# Tuning a minibinder against Suillus thioredoxin

The target was thioredoxin from Suillus.

Target sequence: MVAEISTAAQLKELTTDASKLTVIDFTASWCPPCQAIKPVFEGLANDNANVNFVKVDLSEGTNELATMYSVTAMPTFIFLVGAEEVHRIRGANPAGLKSAIAQHAKPASSA

Starting minibinder: QKELEAHFRKSAREVMEEEEFERSAEEFVRGLERAEERGELEELYRLLEEMMFAKIRYMATRSPEAREALRRAALRAAEYAKRLLQ

Predicted complex (target, then binder):
């Protein structure tokens, strides 16, 4: 359900629509809090079809995206509207995740 | 286990001479196998997480201080793994 990306080019393709929210989950298989919040993130992806939900898998080490966003905690969630970072969450915070999506994706549900 | 081995190798290779790297990687892999047999992976996870953040800082700055921090984090992980073999 949640697509994996690993390159800046892949991210750029998702962020061409300046009004679209993208949420990036920086995660690893050996990270217990990352695994604990995974069902919450996947559930939010199912409930918010108008939002891009993607993951960056750091299980085998870091990559260019983690450096680009200066990831300093696992998990880290980056919120982009278009190409601009509007919010980030460090750590497994289910309530914060839900609140940030509701805040930044709100205009899409006016219909 | 293979993801943990790959994480260690990719990070440590950047900041260690070949002989130090090969010894450290061997110690890490063997200790990881021991920890997995005993169901005691928590400390190795913590040490690998420290390595990951050290690598992110090194990649962002390329400073000698950040490079040495990554090397020390890799040595701590390998030394802990080595102690599991004793």
């Amino acid at each position: 359900m949640v697509a994996e990306i690993s390159t800046a080019a892949q991210l750029k393709e998702l962020t061409t629509d300046a009004s679209k929210l993208t949420v990036i989950d920086f995660t690893a298989s050996w990270c217990p809090p990352c695994q604990a919040i995974k069902p919450v993130f996947e559930g939010l992806a199912n409930d918010n079809a108008n939002v891009n939900f993607v993951k960056v898998d750091l299980s085998e080490g870091t990559n260019e995206l983690a450096t680009m966003y200066s990831v300093t905690a696992m998990p880290t969630f980056i919120f982009l509207v278009g190409a601009e970072e509007v919010h980030r969450i460090r750590g497994a915070n289910p309530a914060g995740l839900k609140s940030a999506i509701a805040q930044h994706a709100k205009p899409a549900s006016s219909a | 286990q293979k993801e943990l081995e790959a994480h260690f190798r990719k990070s440590a290779r950047e900041v260690m001479e070949e002989e130090e790297f090969e010894r450290s990687a061997e110690e890490f892999v063997r200790g990881l196998e021991r920890a997995e047999e005993r169901g005691e992976l928590e400390e190795l996870y913590r040490l690998l997480e420290e390595m990951m953040f050290a690598k992110i800082r090194y990649m962002a700055t390329r400073s000698p201080e950040a490079r040495e921090a990554l090397r020390r984090a890799a040595l701590r992980a390998a030394e802990y793994a080595k102690r599991l073999l004793q």

All structures and binding effects described here were computed, and only experiments could confirm them.

## The binder's first and third helices

The first trial combined E3N, Y45H, E49V and I56F, and underperformed the starting design in silico. Binder Glu3 had hydrogen-bonded to target Ser29, Tyr45 and Glu49 had leaned on target Trp30, and Ile56 had sat against target Thr62, Ala66 and Val71. The variant could not be placed reliably, so no single substitution could be blamed.

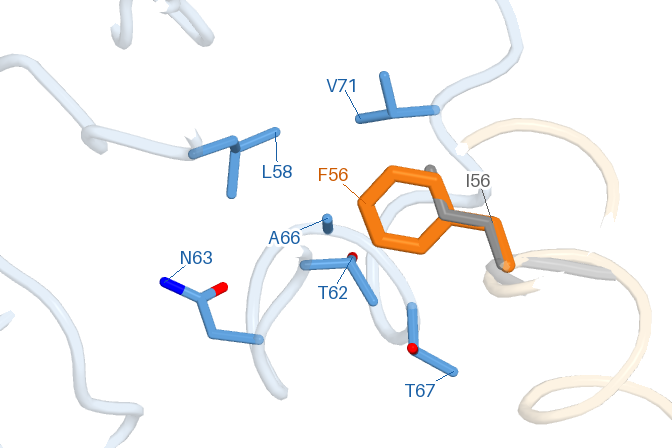
I56F overlaid on the earlier pose near target Thr62, Ala66 and Val71, with the old side chain gray, the new one orange and target residues blue. These views use one predicted model apiece and draw its polar contacts as dashes; the discussion ignores those that don't recur across predictions.

Y45P with F53I was predicted to impair binding. Both sit in the binder's third helix, where Tyr45 had met target Trp30 and Phe53 had covered target Thr72, Ala73 and Met74. No dependable pose emerged; proline may have disturbed the helix, and isoleucine may have covered less surface than the ring.

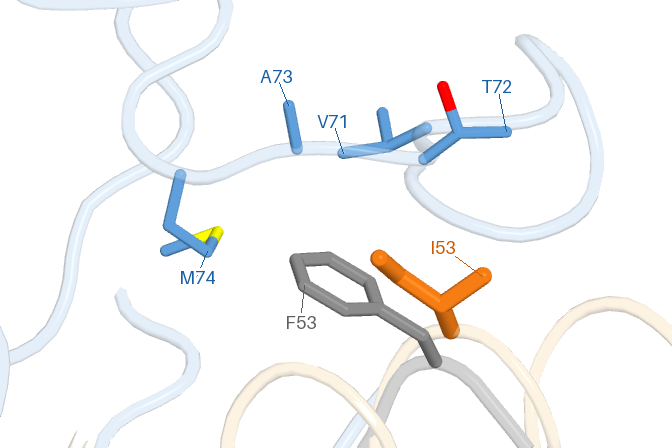
F53I beside target Val71, Thr72, Ala73 and Met74.

With A6N and E49F, the modelled interface improved, and this became the working design. Binder Asn6 rested on target Glu60, as alanine had. Where Glu49 had reached only target Trp30, Phe49 also reached Cys31 and Met74, and binder Leu48 now joined in against Trp30. An aromatic ring probably suited this nonpolar patch better than a carboxylate, although the substitutions were not tested separately.

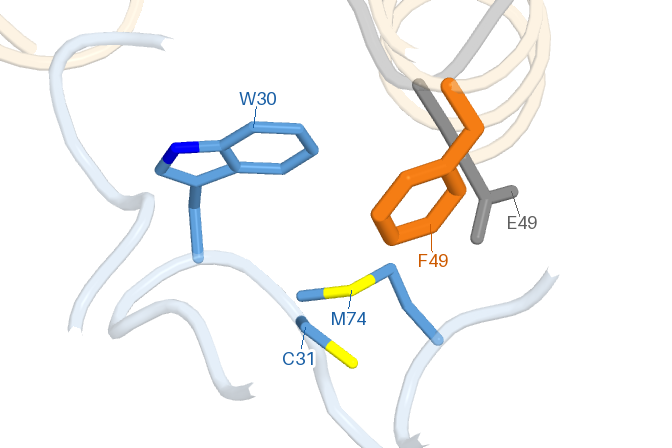
E49F beside target Trp30, Cys31 and Met74.

Next came E3A and F53L, and predicted affinity decreased sharply. Binder Glu3 had offered a hydrogen bond to target Ser29 but also lay near the like charge of target Glu60, while Phe53 had spanned target Val71 through Met74. With no trustworthy pose, either loss could have been responsible.

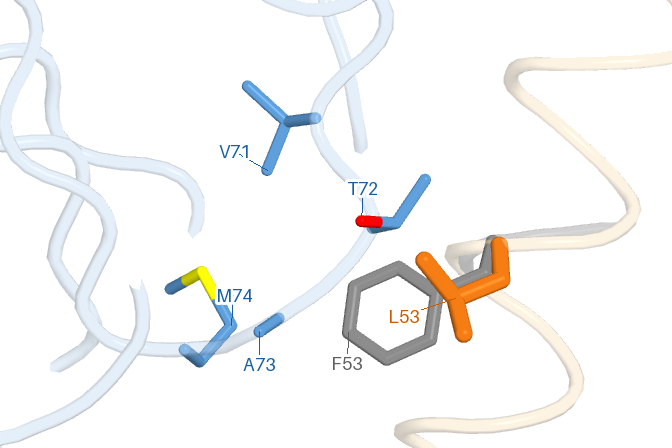
F53L overlaid on the earlier pose near target Val71 through Met74.

E3A paired with L48M outperformed the working design in silico, and both were kept. Binder Ala3 gave up the hydrogen bond but still touched target Ser59, and Met48 lay on target Trp30 as leucine had. Relief of the repulsion with target Glu60 plausibly helped, as might methionine's flexibility. Since Ala3 was tolerated here, F53L became the likelier culprit in the previous trial.

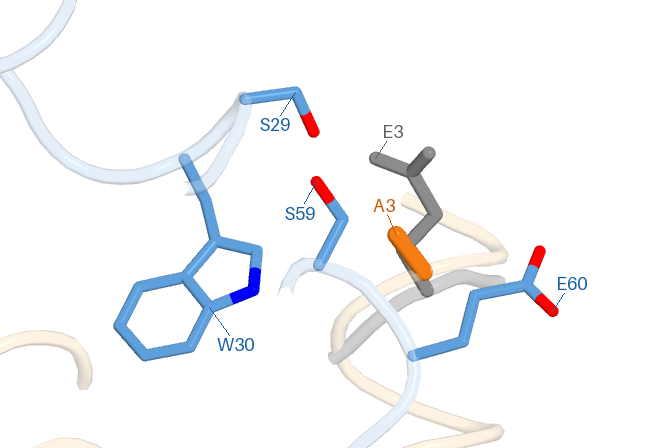
E3A beside target Ser29, Ser59 and Glu60.

## The middle of the third helix

I56E with R57E was predicted to be very harmful, and left the binder without a reliable placement. Its Ile56 had nestled against target Thr62, Ala66 and Val71, whereas Arg57 had made no lasting contact. Pressing a charge onto that largely nonpolar surface was probably costly, though the neighboring charge reversal may have contributed.

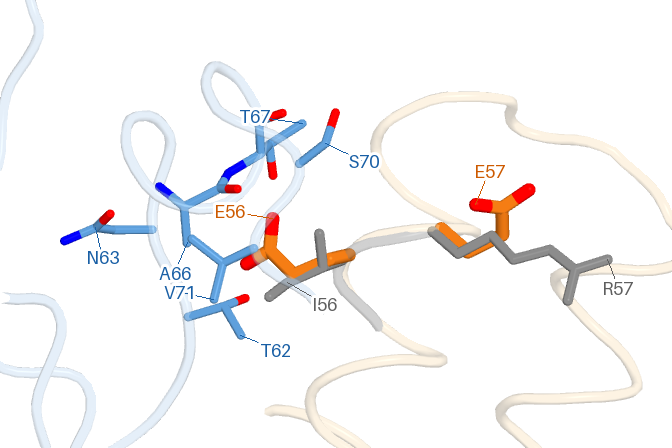
I56E and R57E overlaid on the earlier pose near target Thr62, Ala66 and Val71.

K55Y and I56N together underperformed by a wide margin in silico. Binder Lys55 had only grazed target Thr62, so Ile56 had more packing to lose. Although no convincing pose was found, the result suggested that even an uncharged polar group was a poor replacement for isoleucine.

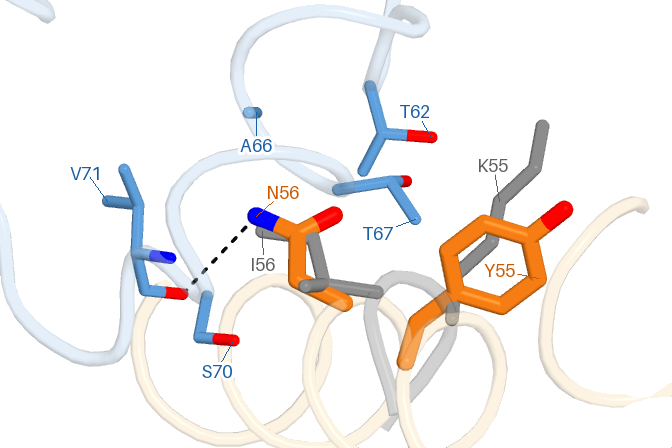
I56N and K55Y near target Thr62, Ala66 and Val71.

## Around target Trp30 and Met74

After M48F and M52Q, the modelled interface deteriorated severely, with no settled pose. Binder Met48 had touched target Trp30, while Met52 had bridged target Trp30, Leu58, Thr62 and Met74. Glutamine has a similar length to methionine, but its amide may have lacked partners in so enclosed a site. The rigid Phe48 ring could also have crowded the tryptophan.

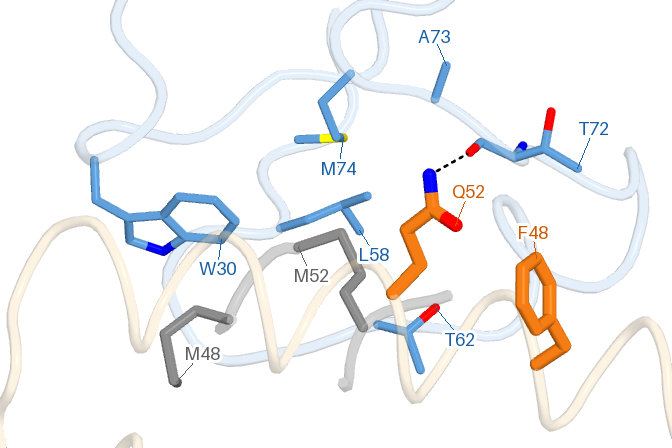
M52Q and M48F near target Trp30, Leu58 and Met74.

L4F with Y45L was predicted to impair binding greatly. Binder Leu4 and Tyr45 had approached target Trp30 from different helices, with the tyrosine also touching target Pro32. Both replacements were hydrophobic, hinting that shape mattered here too, but the variant's position was too uncertain to show how.

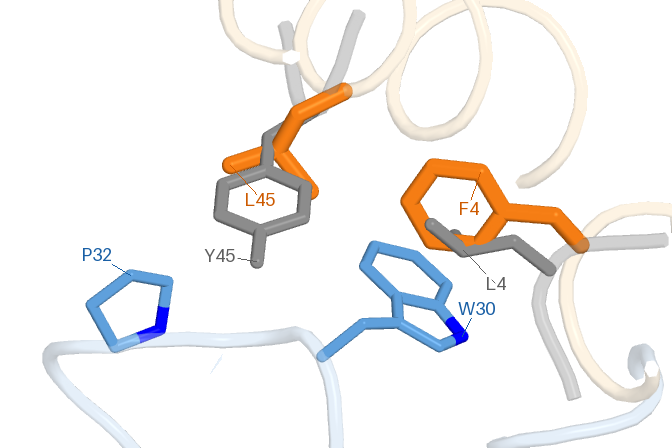
Y45L and L4F near target Trp30 and Pro32.

With F53I and A60E, predicted affinity decreased steeply. Where binder Phe53 had covered target Val71 through Met74, Ile53 reached only Thr72. Binder Ala60 had brushed target Thr67, and its glutamate replacement hydrogen-bonded to target Ser70. Elsewhere, binder Phe49 traded target Cys31 for Ala73, Met48 left target Trp30, and Ile56 left target Ala66. The new hydrogen bond apparently could not offset this widespread loosening.

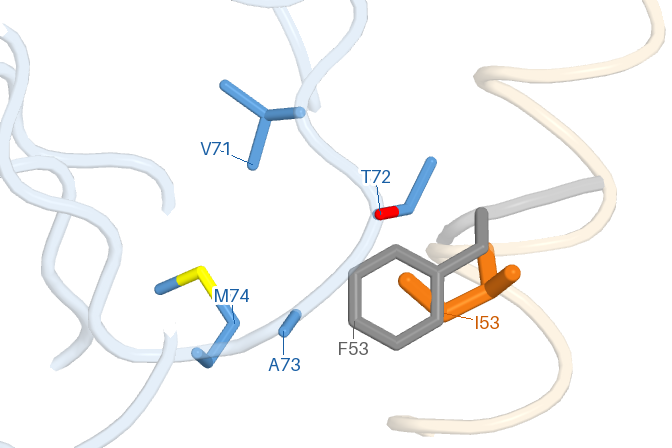
F53I alongside target Val71, Thr72, Ala73 and Met74.

The combination A3E, Y45R, F49D and F53R badly underperformed the working design in silico and yielded no credible pose. It restored the acid near target Glu60 and put charges in place of the binder rings that had covered target Trp30, Pro32 and Met74. Losing so much nonpolar packing at once was a plausible cause, but said little about any one substitution.

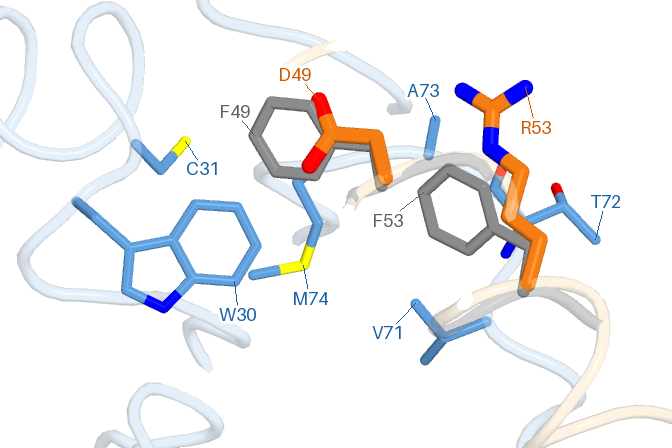
F53R and F49D overlaid on the earlier pose near target Trp30, Cys31 and Met74.

A3L with F53A was predicted to be strongly harmful. Leucine added bulk where binder Ala3 had met target Ser59, and alanine removed the ring that had lain along target Val71 through Met74. The complex could not be modelled with confidence, but repeated setbacks at binder position 53 pointed toward the missing ring.

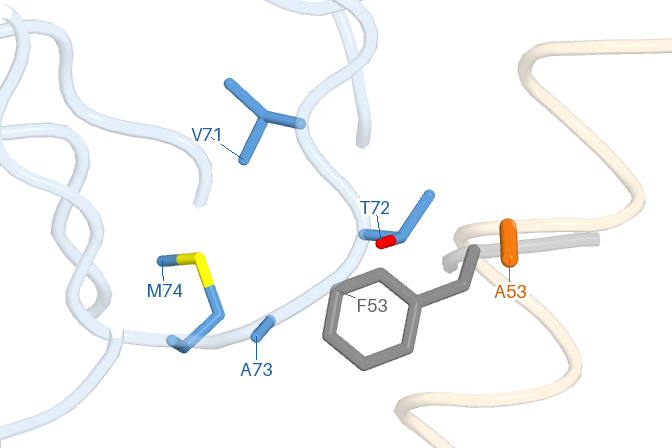
F53A beside target Val71 through Met74.

When L4M, Y45L, F49V and I56M were made together, the modelled interface deteriorated markedly. The first three binder positions had all touched target Trp30, and Ile56 had fitted against target Thr62, Ala66 and Val71. Valine probably lacked the reach of Phe49, though without a firm pose the contacts could not settle the cause.

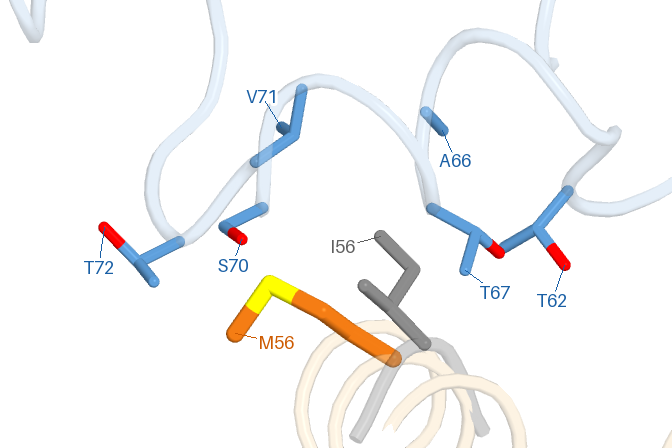
I56M overlaid on the earlier pose near target Thr62, Ala66 and Val71.

Q1N, S24A, E40D and Y45R were predicted to improve binding greatly, and all entered the working design. Binder Asn1 skimmed target Trp30 as glutamine had, and positions 24 and 40 made no steady contact before or after. Arg45 kept tyrosine's contact with target Pro32 but replaced its packing on target Trp30 with a hydrogen bond to that residue's backbone. Binder His7 also gained hydrogen bonds to the backbone of target Leu58 and Gly61, and Lys55 settled onto target Thr62.

Arginine, a long and flexible donor well suited to reaching a backbone carbonyl, was the likeliest contributor, though it was never tested alone. Its earlier appearance had coincided with the loss of binder Phe49 and Phe53, which may have masked any benefit.

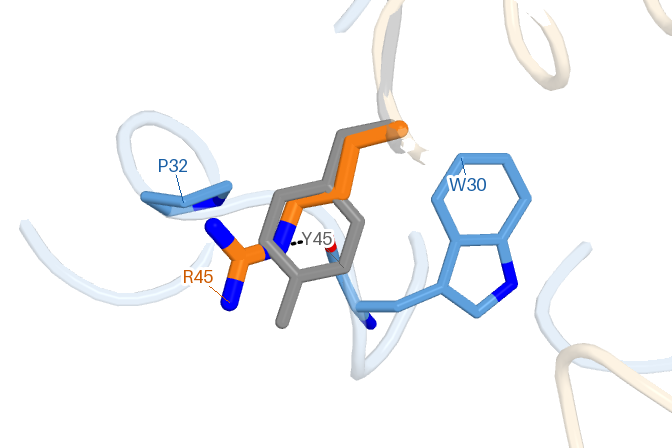
Y45R beside target Trp30 and Pro32.

## Along target Leu58 to Thr67

With A3I, L4I, I56N and M59K, predicted affinity decreased drastically and no clear pose remained. Binder Ala3 and Leu4 had touched target Ser59 and Trp30, respectively, while binder Ile56 and Met59 had lain against the target helix bearing Ala66 and Thr67. Polar replacements may have weakened that packing, and the β-branched isoleucines may have fitted the binder's first helix poorly.

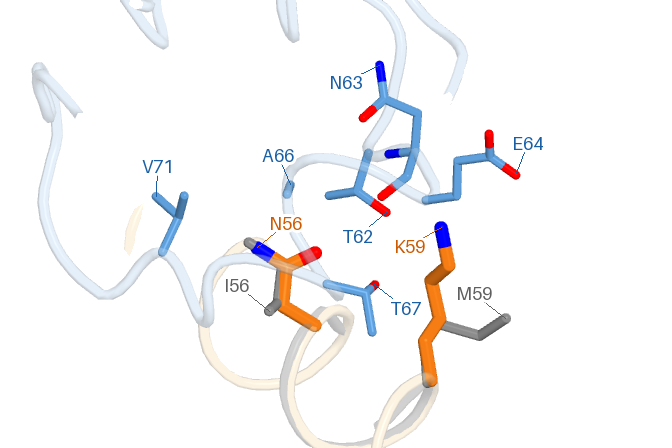
I56N and M59K overlaid on the earlier pose near target Thr62, Ala66 and Thr67.

A3W, H7R, F53W and A60L heavily underperformed in silico, leaving the working design unchanged. Binder His7 had hydrogen-bonded to the backbone of target Leu58, Ser59 and Gly61, an arrangement arginine would probably struggle to copy. The other substitutions enlarged side chains facing target Ser59, Val71 through Met74, and Thr67. Crowding was plausible, but there was no reliable pose to confirm it.

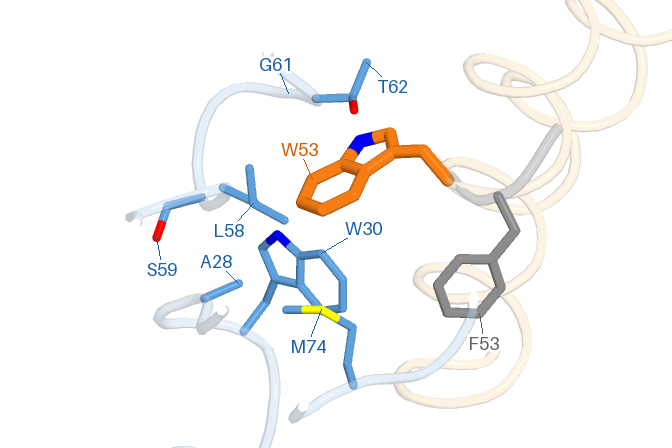
F53W with target Trp30, Leu58, Thr62 and Met74.

## What this surface asks of a binder

The best design overall carried Q1N, E3A, A6N, S24A, E40D, Y45R, L48M and E49F. It far outperformed the starting design in silico, and its interface was predicted with confidence.

Final sequence: NKALENHFRKSAREVMEEEEFERAAEEFVRGLERAEERGDLEELRRLMFEMMFAKIRYMATRSPEAREALRRAALRAAEYAKRLLQ

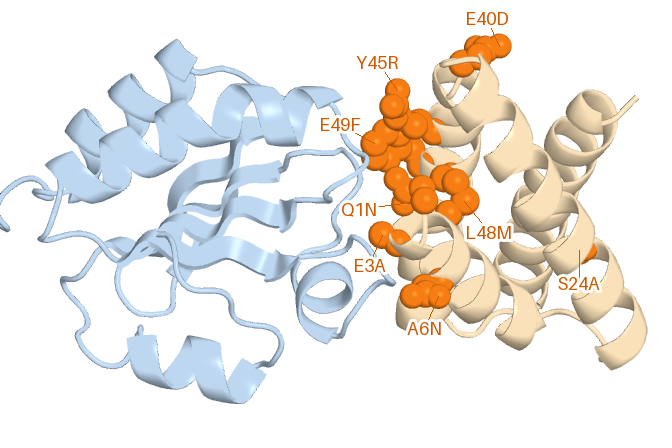
The final complex, with the target pale blue, the binder pale orange and side chains that differ from the start as orange spheres.

The predictions favored a closely fitted nonpolar center. Binder Leu4, Met48, Phe49 and Met52 gathered around target Trp30, Phe53 covered target Val71 through Met74, and Ile56 and Met59 met the target helix. An aromatic ring was preferred at position 49, and every variant that replaced Phe53 or Ile56 fared worse, although always alongside other substitutions.

Around that center, the models favored polar side chains with specific partners: binder His7 and Arg45 hydrogen-bonding to the target backbone, and Asn6 to target Glu60. A small, neutral residue suited binder position 3. The predictions argued against an acid there, against charged or polar groups at positions 49, 52, 53 and 56, and against assuming that one hydrophobic side chain could stand in for another.